This problem concerns an L7Ae/L30e/S12e/Gadd45 domain-containing protein from Candidatus Fimimonas and a nanobody aimed at it.

Target sequence: MKSKIESYIGFAIKKGSVVFGCDSIERYKKKIFVLLETQSLSPNSRKVMEKCSVKFDCKLFEIEDFDFLKNKNCKALAICDKSLADAIVKVKEAEDKNGEHIN

Starting nanobody, the first parent: QVQLQESGGGLVQAGGSLRLSCTASGRSFKNLAMGWFRQAPGKDREFVAAIGRSPDVTDNAGSVKGRFTISRDNAKNTVYLQMNSLKPEDTAVYYCAAEGYGLLRRVDWFEYWGQGTQVTVSS

Predicted structure:
Amino acid sequence: MKSKIESYIGFAIKKGSVVFGCDSIERYKKKIFVLLETQSLSPNSRKVMEKCSVKFDCKLFEIEDFDFLKNKNCKALAICDKSLADAIVKVKEAEDKNGEHIN
Amino acid sequence: QVQLQESGGGLVQAGGSLRLSCTASGRSFKNLAMGWFRQAPGKDREFVAAIGRSPDVTDNAGSVKGRFTISRDNAKNTVYLQMNSLKPEDTAVYYCAAEGYGLLRRVDWFEYWGQGTQVTVSS
Repeated sequence: MKSKIESYIGFAIKKGSVVFGCDSIERYKKKIFVLLETQSLSPNSRKVMEKCSVKFDCKLFEIEDFDFLKNKNCKALAICDKSLADAIVKVKEAEDKNGEHIN
Repeated sequence: QVQLQESGGGLVQAGGSLRLSCTASGRSFKNLAMGWFRQAPGKDREFVAAIGRSPDVTDNAGSVKGRFTISRDNAKNTVYLQMNSLKPEDTAVYYCAAEGYGLLRRVDWFEYWGQGTQVTVSS
């Protein structure tokens, strides 16, 4: 069973609209609409992600270590599709206000 | 939820300095990106400076670059704005803001706000 966040990330992956990993995100040359990181991201990589939020002028959210991210050993990703990024932002902001997970 | 309280505002002559403080309570301060915004009479609230969860990740508005320095002390749950070389155009109510959405310059990207502290710079 997948959460809404996991599903939206999955759709972005299928569209080829995700950049995986801090190094690739830093070097990305097009627009990024939201940045996502897991709690297990190292302190140095968390700093990189904060700098990227300034560089790309986009929000940064913490997400769960979903199984597919663990399998890829991925702790940071960027969403390059505006519609899917907006959907993710809406869910994350609703979760923060209500203190609930939205599947 | 987060509660924010600013202090350190006042009247200062042009060329002078002030240090603003903002103390946060409620949620864990170290997980919050923090910012300072200001609003002059009859104008929109504008970005001044922001600091990330990582204290050495900062951003400043161009109009205050080189004059203002944002910093934080996670042990004291406090963010600071050191304001040097103040100009009359820096006169405004200064607001502390908090949210954990990265290092952002946009008013609508911050969830929590203090009540503001007045800074008045006389010529």

Residues are numbered sequentially along each chain as shown. Structures and outcomes alike are computed, not measured: each effect reported here rests on how a structure prediction model rates the interface, and whether any of these designs really binds is unknown.

Would the variant with aspartic acid in place of Arg53, in CDR2, be preferred over the parent for engaging the target? No, the parent is predicted to bind better. Arg53 forms salt bridges with the target's Glu37 and Glu50, and its backbone hydrogen-bonds to Glu50. In the variant, Asp53 has no reliably modelled position. The likely problem is repulsion, since the mutation puts a negative charge where the target already has two. The parent keeps its arginine.

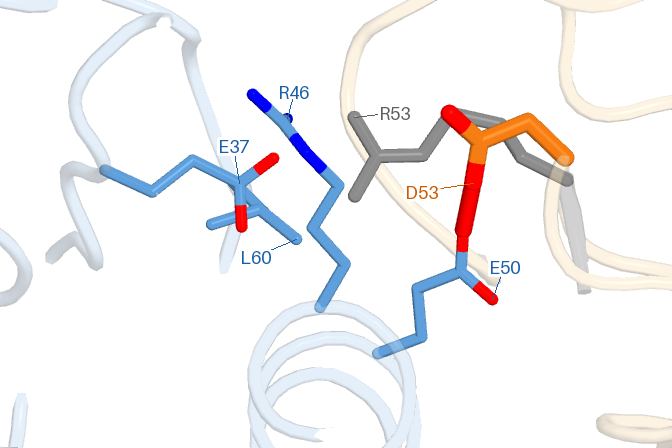
Close-up of aspartic acid in place of Arg53, with the old side chain in gray, the new one in orange, and target residues Glu37, Arg46, Glu50 and Leu60 in blue. Each close-up shows one of several predicted models, with close polar atoms joined by dashes; the discussion ignores those that don't recur across predictions.

Can glutamic acid replace Asp56, also in CDR2, without worry about losing binding? Yes, binding is predicted to hold steady. Asp56 makes a salt bridge with the target's Lys47 and lies against it, and Glu56 does both as well. The two side chains carry the same charge and differ only in length, which probably explains the tie. The parent is unchanged.

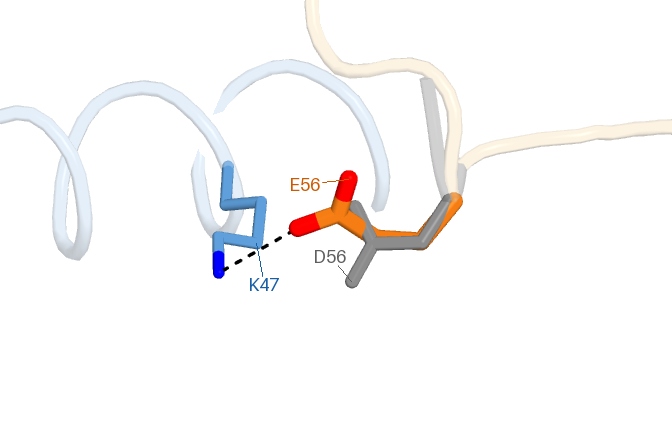
Close-up of glutamic acid in place of Asp56, with target residue Lys47.

Is the variant with aspartic acid in place of Ser54, in CDR2, worth pursuing for binding? Not for binding, which is predicted to be about the same. Asp54 keeps the backbone hydrogen bond to the target's Glu50 and the contact with Lys47, but a second hydrogen bond to Glu50 goes. Elsewhere, the binder's Asn31 gains a hydrogen bond to the backbone of the target's Asn103, while Asp56 loses its packing against Lys47. These gains and losses may roughly cancel. Ser54 stays.

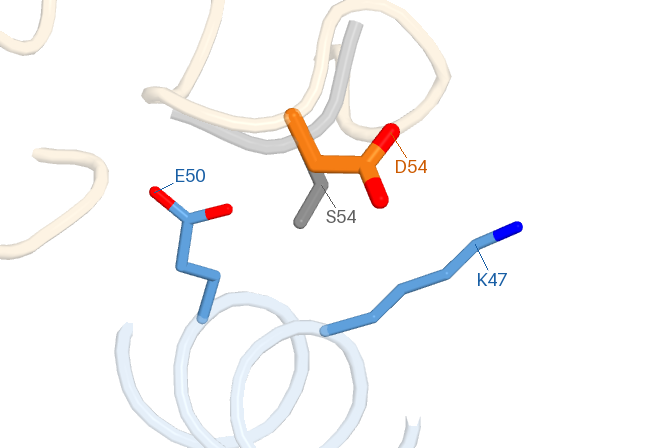
Close-up of aspartic acid in place of Ser54, with target residues Lys47 and Glu50.

What is the best estimate for valine in place of Leu103, in CDR3: does it strengthen, weaken or preserve binding? It strengthens it, by a large predicted margin. Yet Val103 makes the same contacts as Leu103, a backbone hydrogen bond to the target's Ser53 and packing against Val54. Nearby, the binder's Tyr101 now packs on the target's Leu60 and Glu62, but gives up its backbone pairing with Leu60 and its contact with Glu93. That mixed exchange doesn't explain so large a gain. The variant becomes the new parent, carrying Val103.

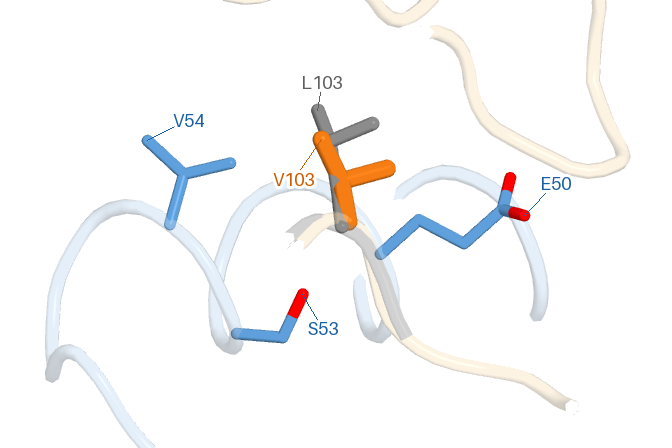
Close-up of valine in place of Leu103, with target residues Glu50, Ser53 and Val54.

Would the variant with threonine in place of Glu99, at the start of CDR3, be preferred over this new parent? Yes, it is predicted to bind far better. Neither Glu99 nor Thr99 has a steady contact with the target, so any benefit is indirect. Tyr101, two positions along, regains its backbone pairing with the target's Leu60 and its packing on Lys59 and Glu93, while leaving Glu62. The mutation also removes a negative charge, but the contacts don't show whether that matters. Thr99 joins Val103 in the parent.

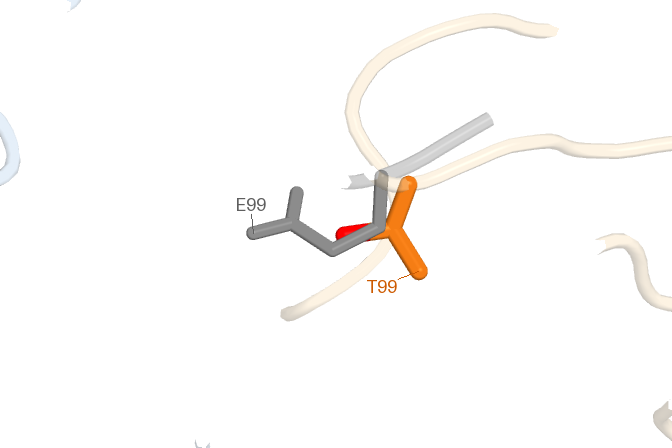
Close-up of threonine in place of Glu99, where no target residue is close enough to be drawn.

Can threonine replace Leu104, in CDR3, without worry? No, binding is predicted to drop. Leu104 packs on the target's Lys59, whereas Thr104 has no steady contact with the target. The binder's Asp59 also loses its contact with the target's Val54. Threonine is smaller and more polar than leucine, so it probably covers less of the lysine's carbon chain. Leu104 remains.

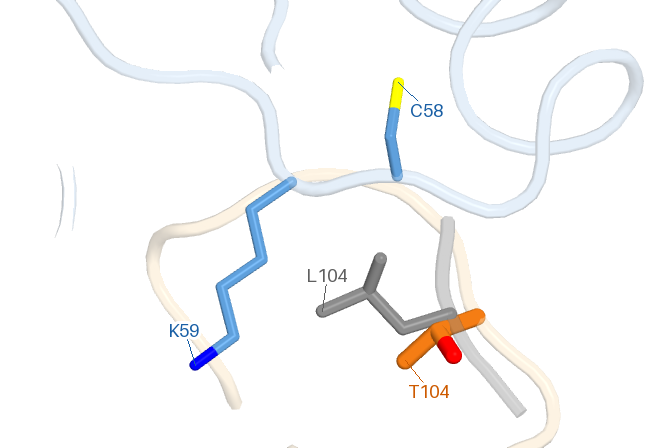
Close-up of threonine in place of Leu104, with target residues Cys58 and Lys59.

Is asparagine in place of Arg53 worth pursuing for binding? Not for binding, which is predicted to stay about the same. Asn53 loses both salt bridges, to the target's Glu37 and Glu50, but keeps the backbone hydrogen bond to Glu50. The tie suggests that those salt bridges add little here, perhaps because the arginine also sits near the target's like-charged Arg46. A neutral side chain, unlike aspartic acid, brings no new repulsion. The parent stands.

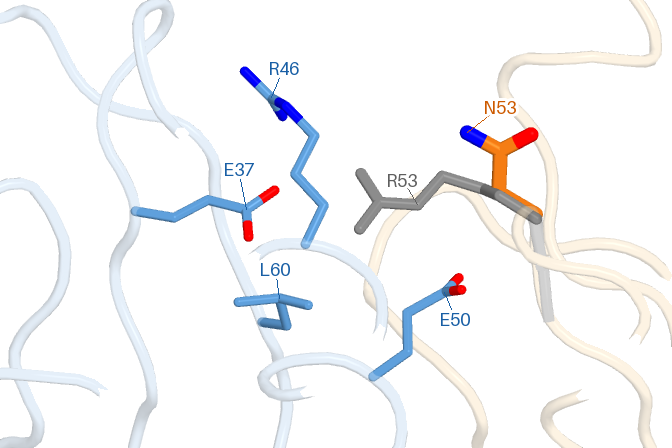
Close-up of asparagine in place of Arg53, with target residues Glu37, Arg46, Glu50 and Leu60.

Does valine in place of Ala33, in CDR1, strengthen, weaken or preserve binding? It weakens it, by this predicted estimate. Ala33 has no steady contact with the target, and Val33 only grazes Glu50. The listed contacts don't account for the loss; the larger side chain may crowd its surroundings. Ala33 is kept.

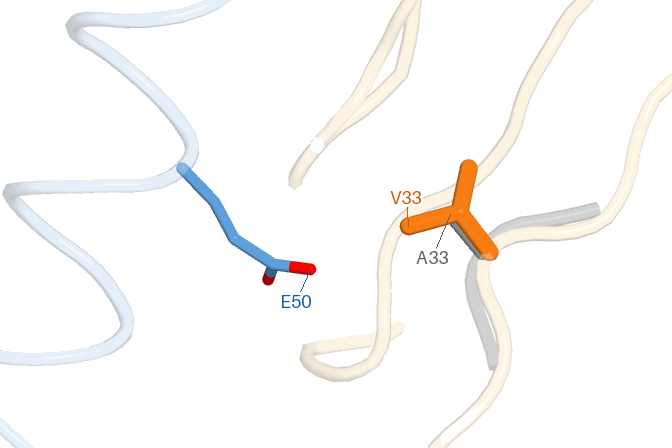
Close-up of valine in place of Ala33, with target residue Glu50.

Would tyrosine in place of Arg27, in CDR1, be preferred over the parent? No; neither is predicted to bind better. Arg27 packs on the target's Ile102, and Tyr27 loses that contact without a steady replacement. Since the prediction hardly moves, the contact is probably a minor one. Arg27 stays.

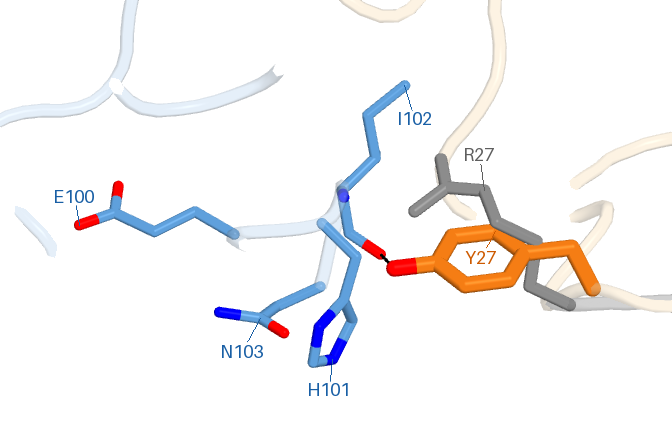
Close-up of tyrosine in place of Arg27, with target residues Glu100, His101, Ile102 and Asn103.

Can proline replace Val57, in CDR2, without worry? No, binding is predicted to drop sharply. Val57 packs on the target's Lys47, Glu50 and Lys51; Pro57 keeps the last two but loses Lys47. The neighboring Ser54 also loses its backbone hydrogen bond to Glu50. Proline is rigid, so it may disturb the shape of the loop as well as the contact at its own position. The parent keeps Val57.

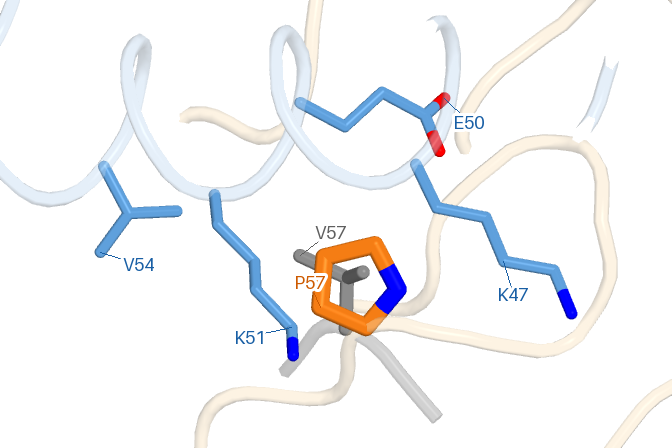
Close-up of proline in place of Val57, with target residues Lys47, Glu50, Lys51 and Val54.

Is tryptophan in place of Leu104 worth pursuing for binding? No, it is predicted to bind far worse. This is so even though Trp104 touches more of the target than leucine does, adding Ser53, Asp57 and Cys58 to Lys59. Meanwhile the binder's Val103 loses its packing on Glu50. The bulky ring system probably doesn't fit without pushing its neighbors aside. More contact is not always better contact, and Leu104 stays.

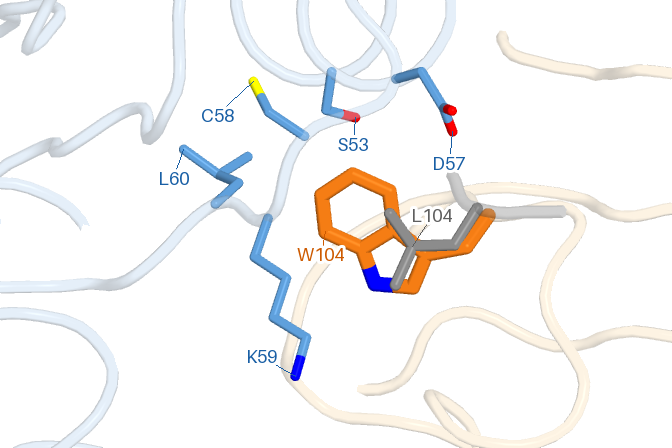
Close-up of tryptophan in place of Leu104, with target residues Ser53, Asp57, Cys58, Lys59 and Leu60.

Does tyrosine in place of Val57 strengthen, weaken or preserve binding? It weakens it, and the predicted loss is large. Tyr57 touches only the target's Lys51, giving up Lys47 and Glu50. Losses appear in CDR3 too: Tyr101 leaves Glu93 and Leu104 leaves Lys59. Tyrosine is much larger than valine, and is probably too big for this spot. Val57 is retained.

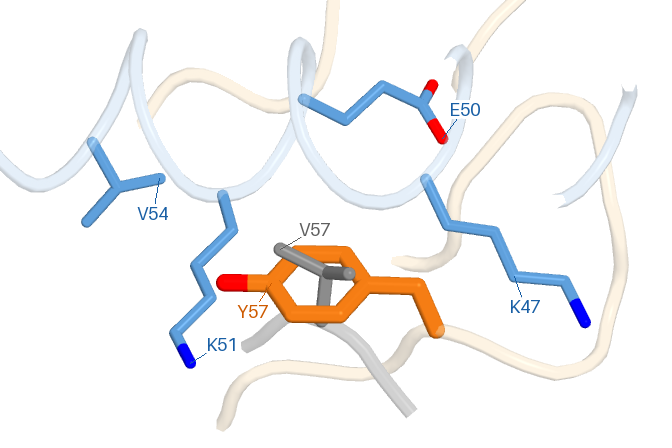
Close-up of tyrosine in place of Val57, with target residues Lys47, Glu50, Lys51 and Val54.

Would tyrosine in place of Gly102, in CDR3, be preferred over the parent? No, the parent is predicted to bind far better. Gly102 only brushes the target's Ser53 and Leu60, while Tyr102 packs on Lys59 and Phe61. But the binder's own Tyr101 then loses Lys59, Val57 loses Lys47, and Asp59 loses Val54. The new ring probably competes for space that Tyr101 already uses. Gly102 stays.

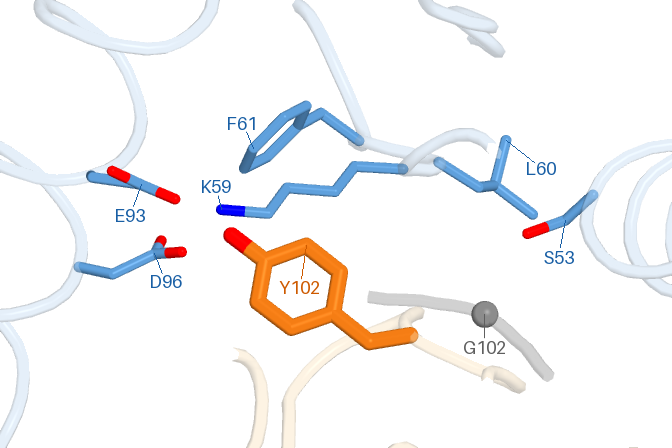
Close-up of tyrosine in place of Gly102, with target residues Ser53, Lys59, Leu60, Phe61, Glu93 and Asp96.

Can serine replace Asp59, in CDR2, without worry? Yes, binding is predicted to hold steady. Ser59 packs on the target's Val54 just as Asp59 does, and the binder's Arg105 gains a contact with the target's Asp57. The acid's charge seems to count for little beside a nonpolar valine. The parent is unchanged.

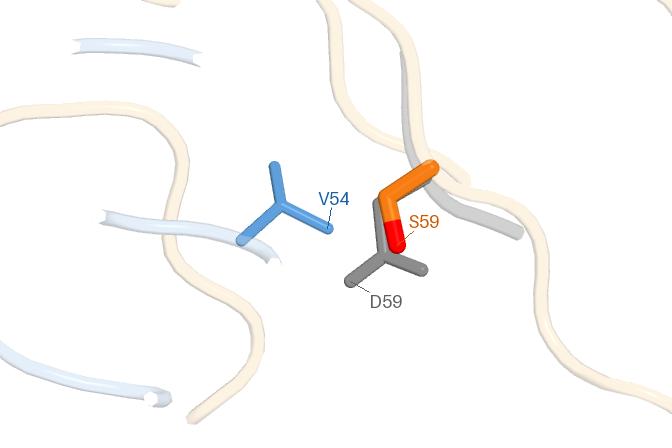
Close-up of serine in place of Asp59, with target residue Val54.

Is glutamic acid in place of Asp56 worth pursuing in the present parent, which carries Val103 and Thr99? Not for binding, which is again predicted to be about the same. Glu56 keeps the salt bridge with the target's Lys47 and also packs on it, while Val57 loses its own contact with that lysine. With the charge preserved, little seems to change overall. Asp56 remains.

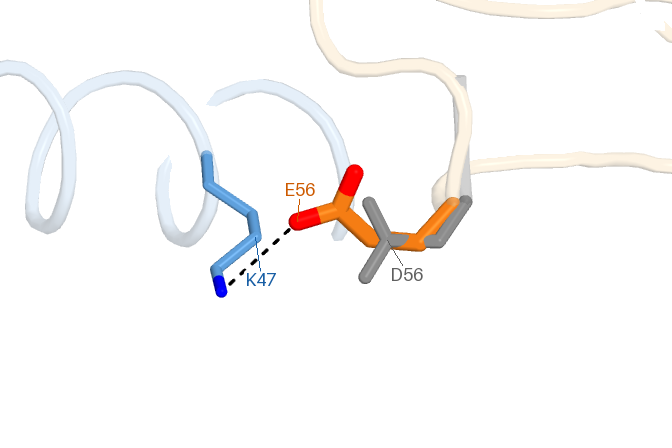
Close-up of glutamic acid in place of Asp56 in the later parent, with target residue Lys47.

Does aspartic acid in place of Leu104 strengthen, weaken or preserve binding? It weakens it, by a large predicted margin. Leu104 packs on the target's Lys59, but Asp104 has no reliably modelled position. Opposite charges might have been expected to attract here, yet a small charged side chain is probably a poor substitute for leucine's greasy surface. The parent stands.

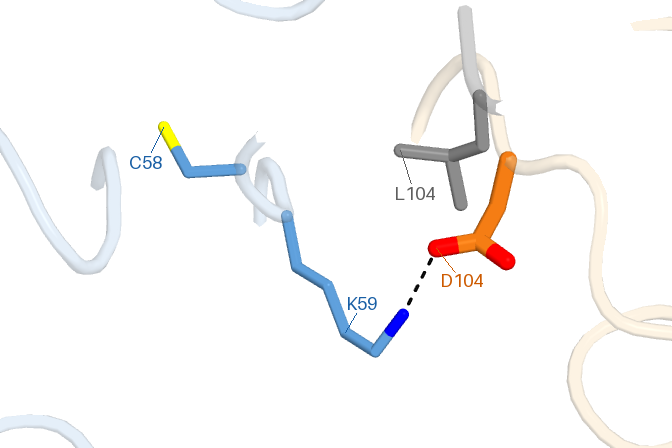
Close-up of aspartic acid in place of Leu104, with target residues Cys58 and Lys59.

The overall best is therefore the parent with valine in place of Leu103 and threonine in place of Glu99, predicted to bind far better than the starting nanobody.

Final nanobody: QVQLQESGGGLVQAGGSLRLSCTASGRSFKNLAMGWFRQAPGKDREFVAAIGRSPDVTDNAGSVKGRFTISRDNAKNTVYLQMNSLKPEDTAVYYCAATGYGVLRRVDWFEYWGQGTQVTVSS

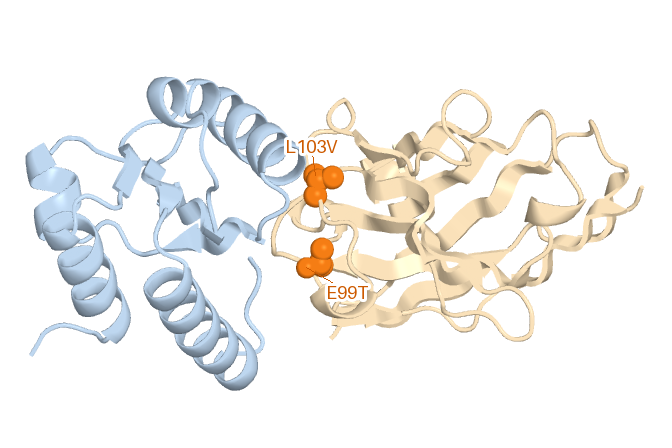
The whole final complex, with the target in pale blue, the binder in pale orange, and the side chains that differ from the start as orange spheres.

What does this target want from a binder? In CDR3, the predictions favor valine at 103, beside the target's Val54, and leucine at 104, against Lys59; threonine, tryptophan and aspartic acid all do worse at 104. They favor threonine over glutamic acid at 99, for reasons the contacts leave open, and glycine over tyrosine at 102. Tyr101 and Trp109 supply much of the modelled contact, around Lys59 and its neighbors, but neither was varied, so their importance is only inferred.

In CDR2, position 57 calls for a compact, flexible-enough nonpolar residue: valine is favored over proline and tyrosine. Position 56 accepts either acid facing Lys47. Position 53 tolerates arginine or asparagine, but a negative charge near Glu37 and Glu50 is best avoided. Positions 54 and 59 are tolerant of the single swap tried at each. In CDR1, position 27 is similarly tolerant, while 33 favors small alanine over valine. Above all, the predictions warn against adding bulk simply to gain contacts, because neighboring residues may lose theirs.